# Changing a nanobody's interface with CasB

The starting design is a nanobody that sits against a largely helical surface of CasB, a protein of the CRISPR Cascade complex from Oribacterium.

Target sequence: MDEERKSVDAVMRKIIGEIEPIKTLGSGKALLAGIRDSIGKELTNAPQVWPLLFENLPEEYLGDKARITAEENAIYLSLQIYALMQQGASKSERGEVKSTRNIGESLRILRGDESKAKAMDERFNTMVTAGSFEELAHYLRQMVKILKANIDTPSVDYPKLAKDLFWMQKGKQDNILMDWARAYYQTFQKSTVEKENTNE

Starting nanobody: EVQLVESGGGLVQPGGSLTLSCAASGFTFSSFIMAWYRQAPGKKRELVAGVSTKGKLRYMDSVKGRFTISRDNAKNSVYLQMNSLRAEDTAVYYCAAFSLDRTGEFYEYWGQGTLVTVSS

Predicted structure:
Amino acid sequence: MDEERKSVDAVMRKIIGEIEPIKTLGSGKALLAGIRDSIGKELTNAPQVWPLLFENLPEEYLGDKARITAEENAIYLSLQIYALMQQGASKSERGEVKSTRNIGESLRILRGDESKAKAMDERFNTMVTAGSFEELAHYLRQMVKILKANIDTPSVDYPKLAKDLFWMQKGKQDNILMDWARAYYQTFQKSTVEKENTNE
Amino acid sequence: EVQLVESGGGLVQPGGSLTLSCAASGFTFSSFIMAWYRQAPGKKRELVAGVSTKGKLRYMDSVKGRFTISRDNAKNSVYLQMNSLRAEDTAVYYCAAFSLDRTGEFYEYWGQGTLVTVSS
Repeated sequence: MDEERKSVDAVMRKIIGEIEPIKTLGSGKALLAGIRDSIGKELTNAPQVWPLLFENLPEEYLGDKARITAEENAIYLSLQIYALMQQGASKSERGEVKSTRNIGESLRILRGDESKAKAMDERFNTMVTAGSFEELAHYLRQMVKILKANIDTPSVDYPKLAKDLFWMQKGKQDNILMDWARAYYQTFQKSTVEKENTNE
Repeated sequence: EVQLVESGGGLVQPGGSLTLSCAASGFTFSSFIMAWYRQAPGKKRELVAGVSTKGKLRYMDSVKGRFTISRDNAKNSVYLQMNSLRAEDTAVYYCAAFSLDRTGEFYEYWGQGTLVTVSS
């Protein structure tokens, strides 16, 4: 029987959909803090994350081996990015989850500050030339923290991010990182400056 | 009061068998994911086996085919049947219980551990 695995982006969307209704509750904030605390830990030793994934992932995603699967790894990292972006959400976060082309588009807004654009470009280039998935994940989390700290309503497509991270582990890394770079470096039309100048 | 009480640890020869039991009380057992973890001296704690509320199973690679996790919701108990034991299975084994309920509350409970020694 030909079997189609559930797509990583659909599974990630389901998980986000379960967290979103509770994220401003005390327990939801504790869950998100636990997900942030999982950074640097193997999934099965991250107690607040592992059960969430074990309960919610399709059985075919759950490895019968010691190592986590490419699907688990992609969803784990994307979930950490989600939790980093939710930090402080109870304050005045009114951002909506919005579809974007990819994470490169989300990070592109950091180039808007001309005084910092060179440094941001250097960080982005370091990320997309990383020598391992673990190095890429480290730099991605750093850039996302910068995004959260500097942009009031950043847009990130977490299901798309999870899908990209999965396929990078399946031999598509160069194509996906090139696509991220194309979105990050896309040139602006001058007309977009008009909205920033009329702020207030 | 929540309790997870492990039993069944001990000394066994390579190739032998042992059954670990974990008796749970103080929470709604059927709503929790149950798992066994182990920690050998000088090593990080690692998941050995888990069983979800829906009956999904997970085993670490080196124990698959040798270890079997099961749960008995009527007895509030989870078991680990360990066969074909090897020296590298020597560790303290911990029972763990996890739940995230519909209100977003997260529960995490651990037992005290039971020692398994596999030696010739």

Every structure and outcome here is a computer prediction rather than a measurement. Numbering runs sequentially along each chain, without an antibody scheme.

The binder's I33, L47 and F98 cover a hydrophobic patch formed by target W50, P51 and F54. Its CDR2 loop surrounds target F54 and reaches the acidic E55 and E72, while CDR3 makes backbone hydrogen bonds to target S27. Each candidate is compared with the incumbent, the best design so far. All changes are in the binder.

## I33R/G104H

Binder I33 rests against target P51, F54 and E55, and the backbone of binder G104 bonds to target S27. The modelled interface deteriorates sharply, leaving no reliable pose. Burying a charge at position 33 may be costly, though histidine could also distort CDR3.

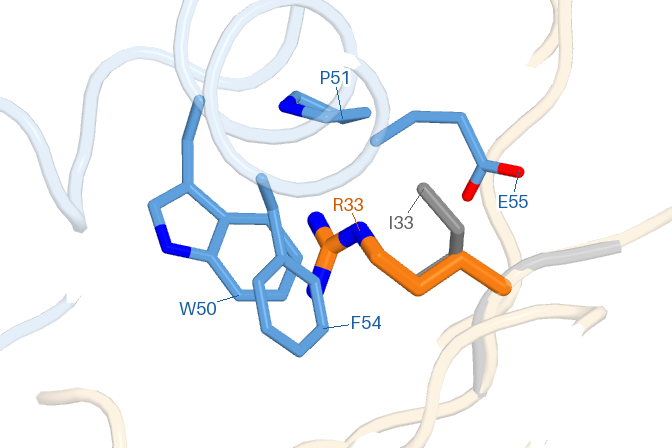
I33R overlaid on the incumbent's pose near target W50, P51, F54 and E55, with the old side chain gray, the new orange and target residues blue. Only one of the repeated predictions is pictured each time, with dashes for its possible hydrogen bonds; the description keeps to bonds found in a majority of the models.

## R58Y/R102F

Binder R58 lies against target F54 and forms a salt bridge with E72; binder R102 only grazes target I22. A large predicted loss follows. The new contacts are uncertain, but tyrosine cannot supply the charge for that bridge.

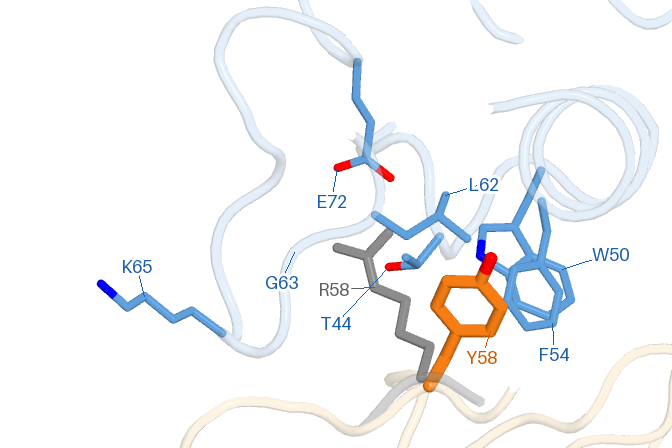
R58Y overlaid on the incumbent's pose, near target F54 and E72.

## I33K/S52Y/T53S/R58W

Binder I33, S52 and R58 all touch target F54, while binder T53 hydrogen-bonds to target E55. This candidate is expected to reduce affinity greatly and cannot be placed reliably. Buried charge, crowding or the lost salt bridge could each contribute.

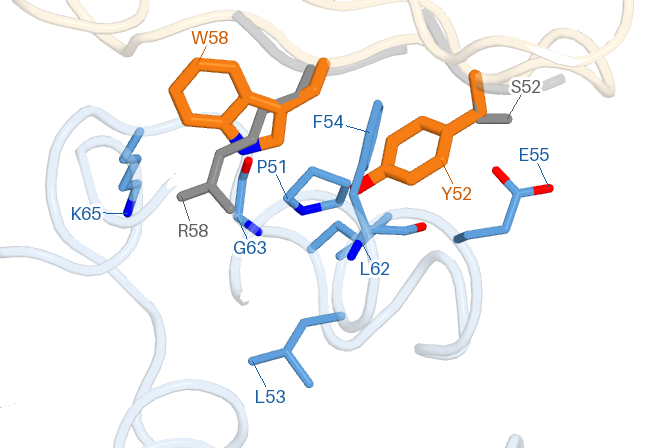
R58W and S52Y overlaid on the incumbent's pose, around target F54.

## K56R/L57I/Y59F/R102P

In CDR2, K56 touches target F54 and L62 and bonds to the backbone of target L57. The other three residues make only glancing contact. The modelled interface improves, and all four changes are carried forward.

R56 now hydrogen-bonds to the target backbone at F54, E55 and L57 and forms a salt bridge with E59. Binder I57 and F59 remain peripheral, and P102 has no persistent contact. Arginine's guanidinium group can reach several acceptors at once, a plausible reason for the gain, although no change is isolated.

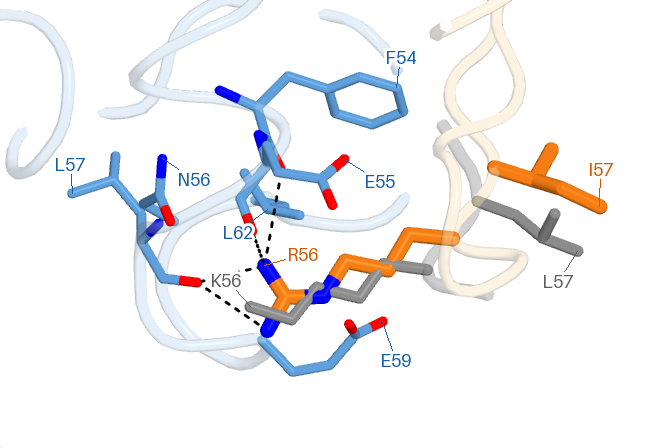
K56R and L57I beside target F54, E55, L57 and E59.

## F32Y/R56D/I57L/F59Y

Binder R56 holds that new network, I57 and F59 skim the target, and F32 has no lasting contact. The predicted loss is large, with no dependable pose. Two changes merely restore starting residues, whereas aspartate would probably be repelled by target E55 and E59.

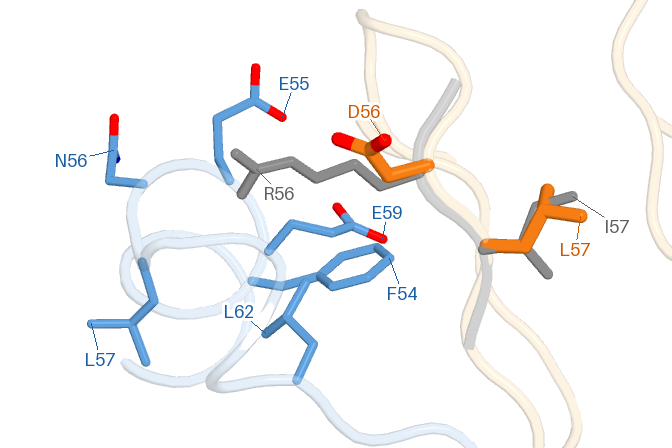
R56D and I57L overlaid on the incumbent's pose, near target E55 and E59.

## R56Y/F59Y

Binder R56 pairs with target E59, and binder F59 brushes target K65 and A66. The modelled interface deteriorates severely, and its geometry becomes uncertain. Since the starting design accommodates Y59, losing arginine's charge and hydrogen bonds seems the likelier cause.

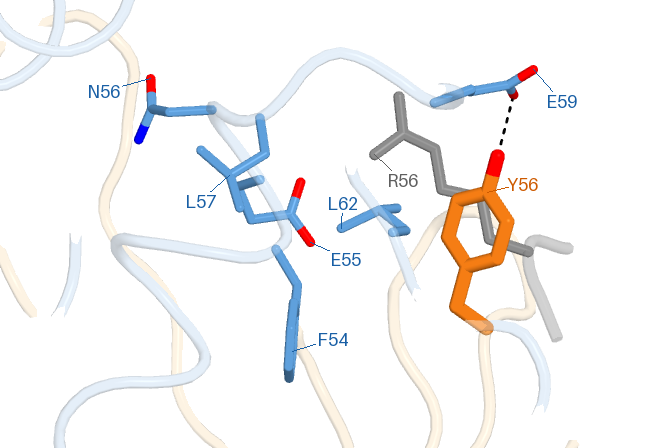
R56Y beside target F54, L57 and E59.

## R56F/E105F

Binder R56 grips the target backbone, while E105 in CDR3 has no steady partner in the incumbent. Replacing both is expected to reduce affinity substantially. No trustworthy pose emerges, perhaps because a phenyl ring offers packing but no hydrogen-bond donors.

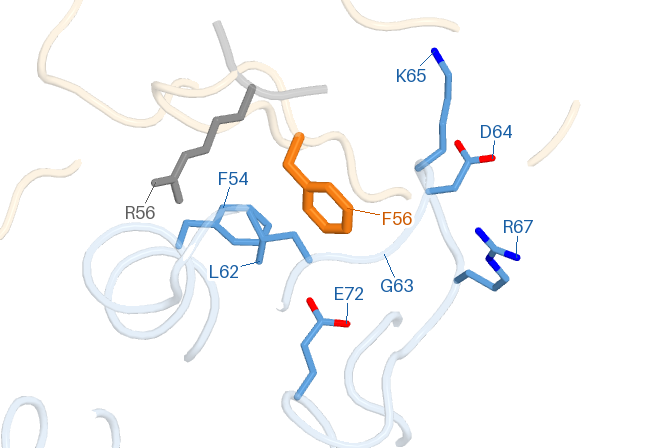
R56F with target F54, L62 and E72.

## I33L/T53S

Binder I33 now covers target W50, P51 and F54, and binder T53 both bonds to and presses against target E55. These conservative changes bring a large predicted loss and an unresolved pose. Both remove β-branching, suggesting that shape matters at one or both sites.

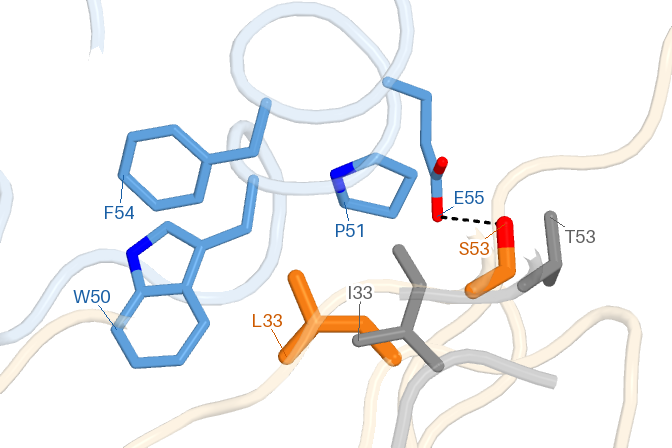
I33L and T53S beside target W50, P51, F54 and E55.

## R56F/F59M

Binder R56 bridges to target E59, while binder F59 lies at the rim near target K65. Again the modelled interface deteriorates badly, without a clear pose. The similar result of R56F with a different partner points toward the missing arginine.

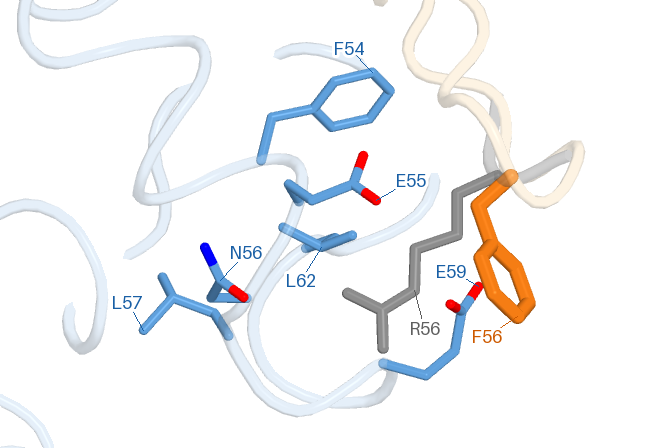
R56F overlaid on the incumbent's pose, near target F54 and E59.

## F98E/G104Q

In CDR3, F98 nestles against target P47, W50 and P51, and G104 grazes target S27. The result is a steep predicted loss with no reliable contacts. Glutamate probably suits those nonpolar rings poorly, though losing glycine's flexibility may also matter.

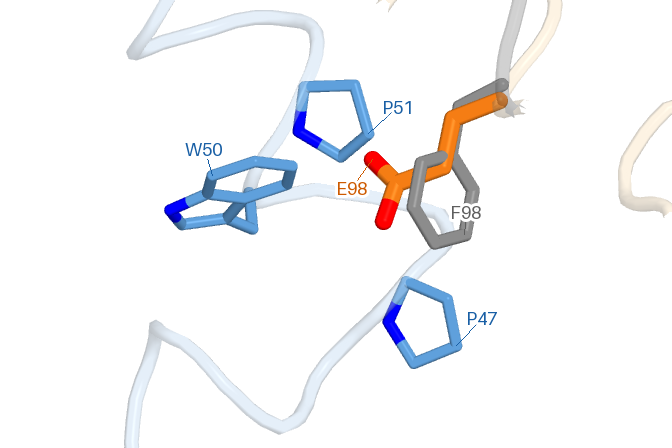
F98E overlaid on the incumbent's pose, against target P47, W50 and P51.

## I33T/R58Y

Binder I33 covers the hydrophobic patch; R58 pairs with target E72 and now bonds to the target backbone at L62 and R67. The changes are expected to reduce affinity sharply. Placement is uncertain, but less nonpolar surface and a missing salt bridge are both plausible causes.

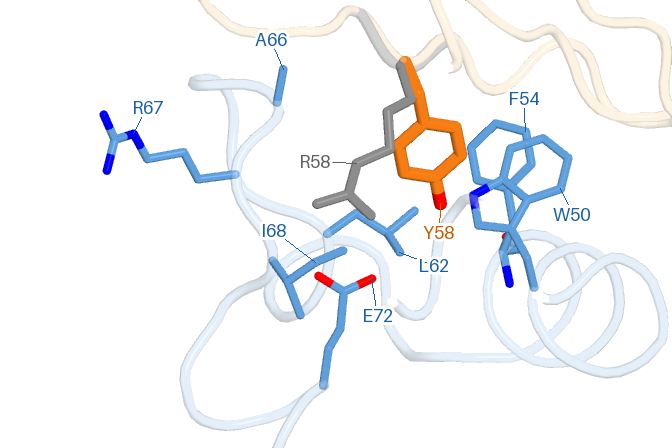
R58Y overlaid on the incumbent's pose, near target L62, R67 and E72.

## S52Q/F59D

Binder S52 touches target F54, and binder F59 skims target K65 and A66. The modelled interface deteriorates greatly, leaving no firm contacts to explain why. Glutamine may fit poorly, or aspartate may come too near target D64.

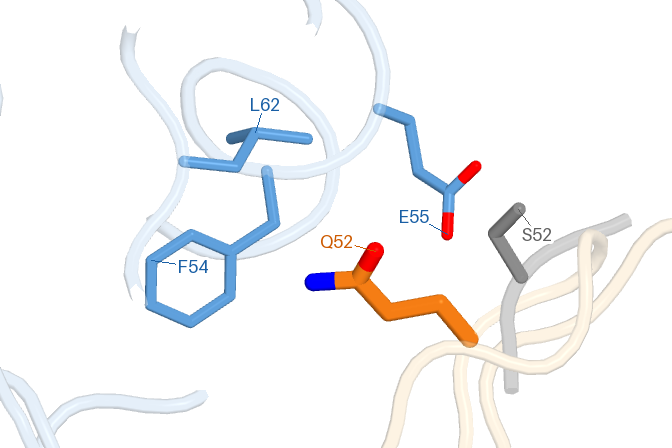
S52Q beside target F54, E55 and L62.

## R56I/I57F/T103V/G104D

Besides the well-connected R56, these changes replace binder I57, which brushes target F54, and binder T103 and G104, which brush target S27. A heavy predicted loss results, with no settled pose. Isoleucine cannot reproduce arginine's polar bonds, although the other changes may share responsibility.

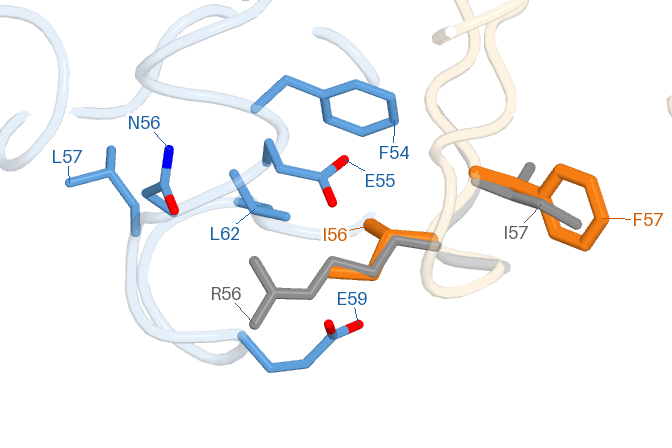
R56I and I57F overlaid on the incumbent's pose, near target F54 and E59.

## I33Y/I57E

Binder I33 fits against target W50, P51 and F54, while binder I57 scarcely reaches the last of these. This pair is expected to reduce affinity markedly, and the pose is doubtful. Tyrosine may be too bulky, and glutamate adds negative charge near an acidic surface.

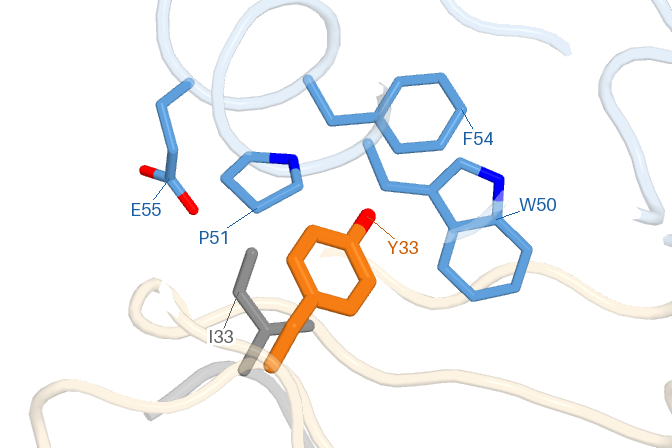
I33Y beside target W50, P51 and F54.

## S31R/S52F

Binder S31 in CDR1 has no persistent contact, and S52 lies against target F54. This candidate yields a predicted gain and becomes the incumbent.

F52 meets the same target ring, while R31 finds no steady partner. Binder R56 gains contact with target L62, and binder R58 with target G63. In exchange, binder I33 leaves target F54, and binder T53 and R56 each lose a hydrogen bond. Aromatic packing or longer-range attraction to the acidic surface could explain the gain.

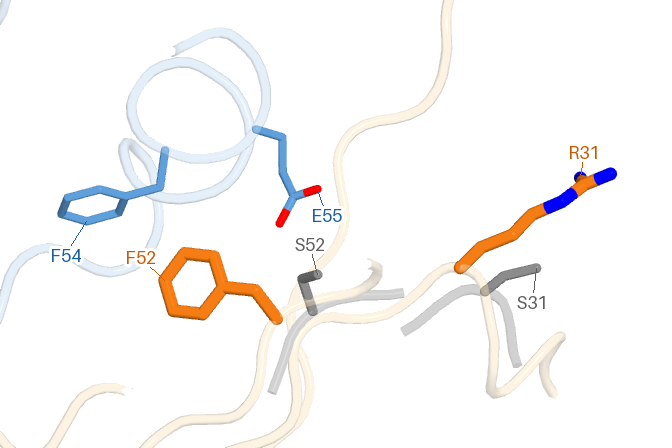
S52F and S31R with target F54 and E55.

## F52S/S99G

Binder F52 leans on target F54, and S99 in CDR3 grazes target P51. The modelled interface improves, so both changes are kept.

The pose shifts. The restored S52 still touches target F54, while G99 has no steady contact. Binder I33 regains target F54, binder T53 recovers its backbone bond to target E55, and binder K54 bonds to target N56. Binder R58 loses its links to target G63 and K65. Glycine may let CDR3 relax while the smaller serine allows CDR2 to reseat. An aromatic residue at position 52 appears unnecessary.

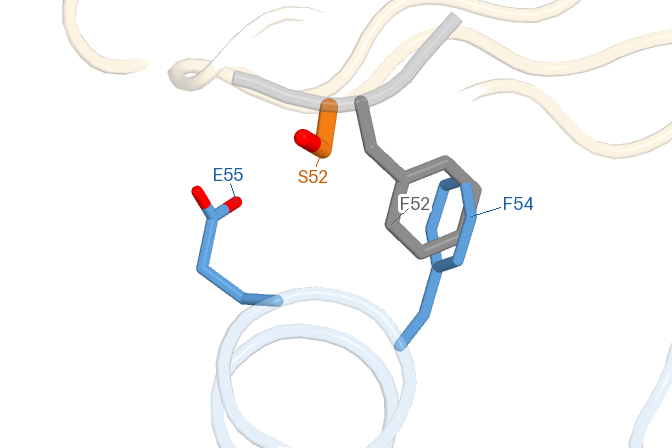
F52S beside target F54 and E55.

## S31R/K56R/L57I/Y59F/S99G/R102P

The last incumbent is the best design overall, and these six changes together give a large predicted gain over the start.

Final nanobody: EVQLVESGGGLVQPGGSLTLSCAASGFTFSRFIMAWYRQAPGKKRELVAGVSTKGRIRFMDSVKGRFTISRDNAKNSVYLQMNSLRAEDTAVYYCAAFGLDPTGEFYEYWGQGTLVTVSS

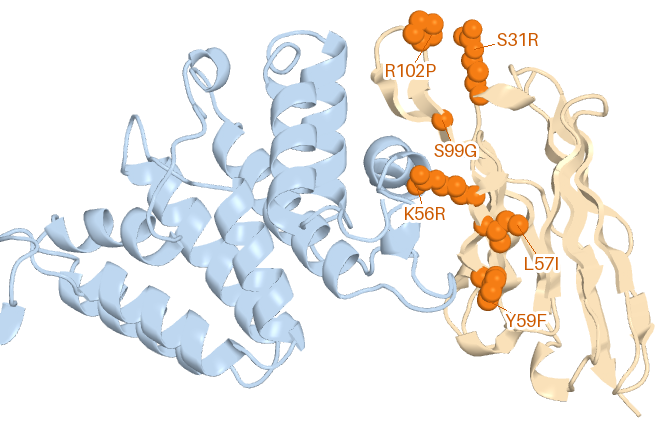
The final complex, with the target pale blue, the binder pale orange and side chains that differ from the start as orange spheres.

## What CasB wants from a binder

The predictions favor closely fitted nonpolar side chains over target P47, W50, P51 and F54, supplied here by binder I33, L47, F98, L100 and F106. Beside this patch they favor arginines at binder positions 56 and 58, which flank target F54 and pair with E59 and E72, and a threonine at binder position 53 that bonds to target E55. The framework contributes too, with binder Y37 bonding to target T44, and binder D61 and K64 pairing with target R67 and D64.

Binder position 52 accepts serine or phenylalanine depending on context, and most retained changes lie at sites with little direct contact. Because changes always come in groups, rules for single positions remain inferences. Within that limit, the predictions argue against reshaping I33, putting charge on the hydrophobic patch, or trading R56 or R58 for side chains that lack a positive charge.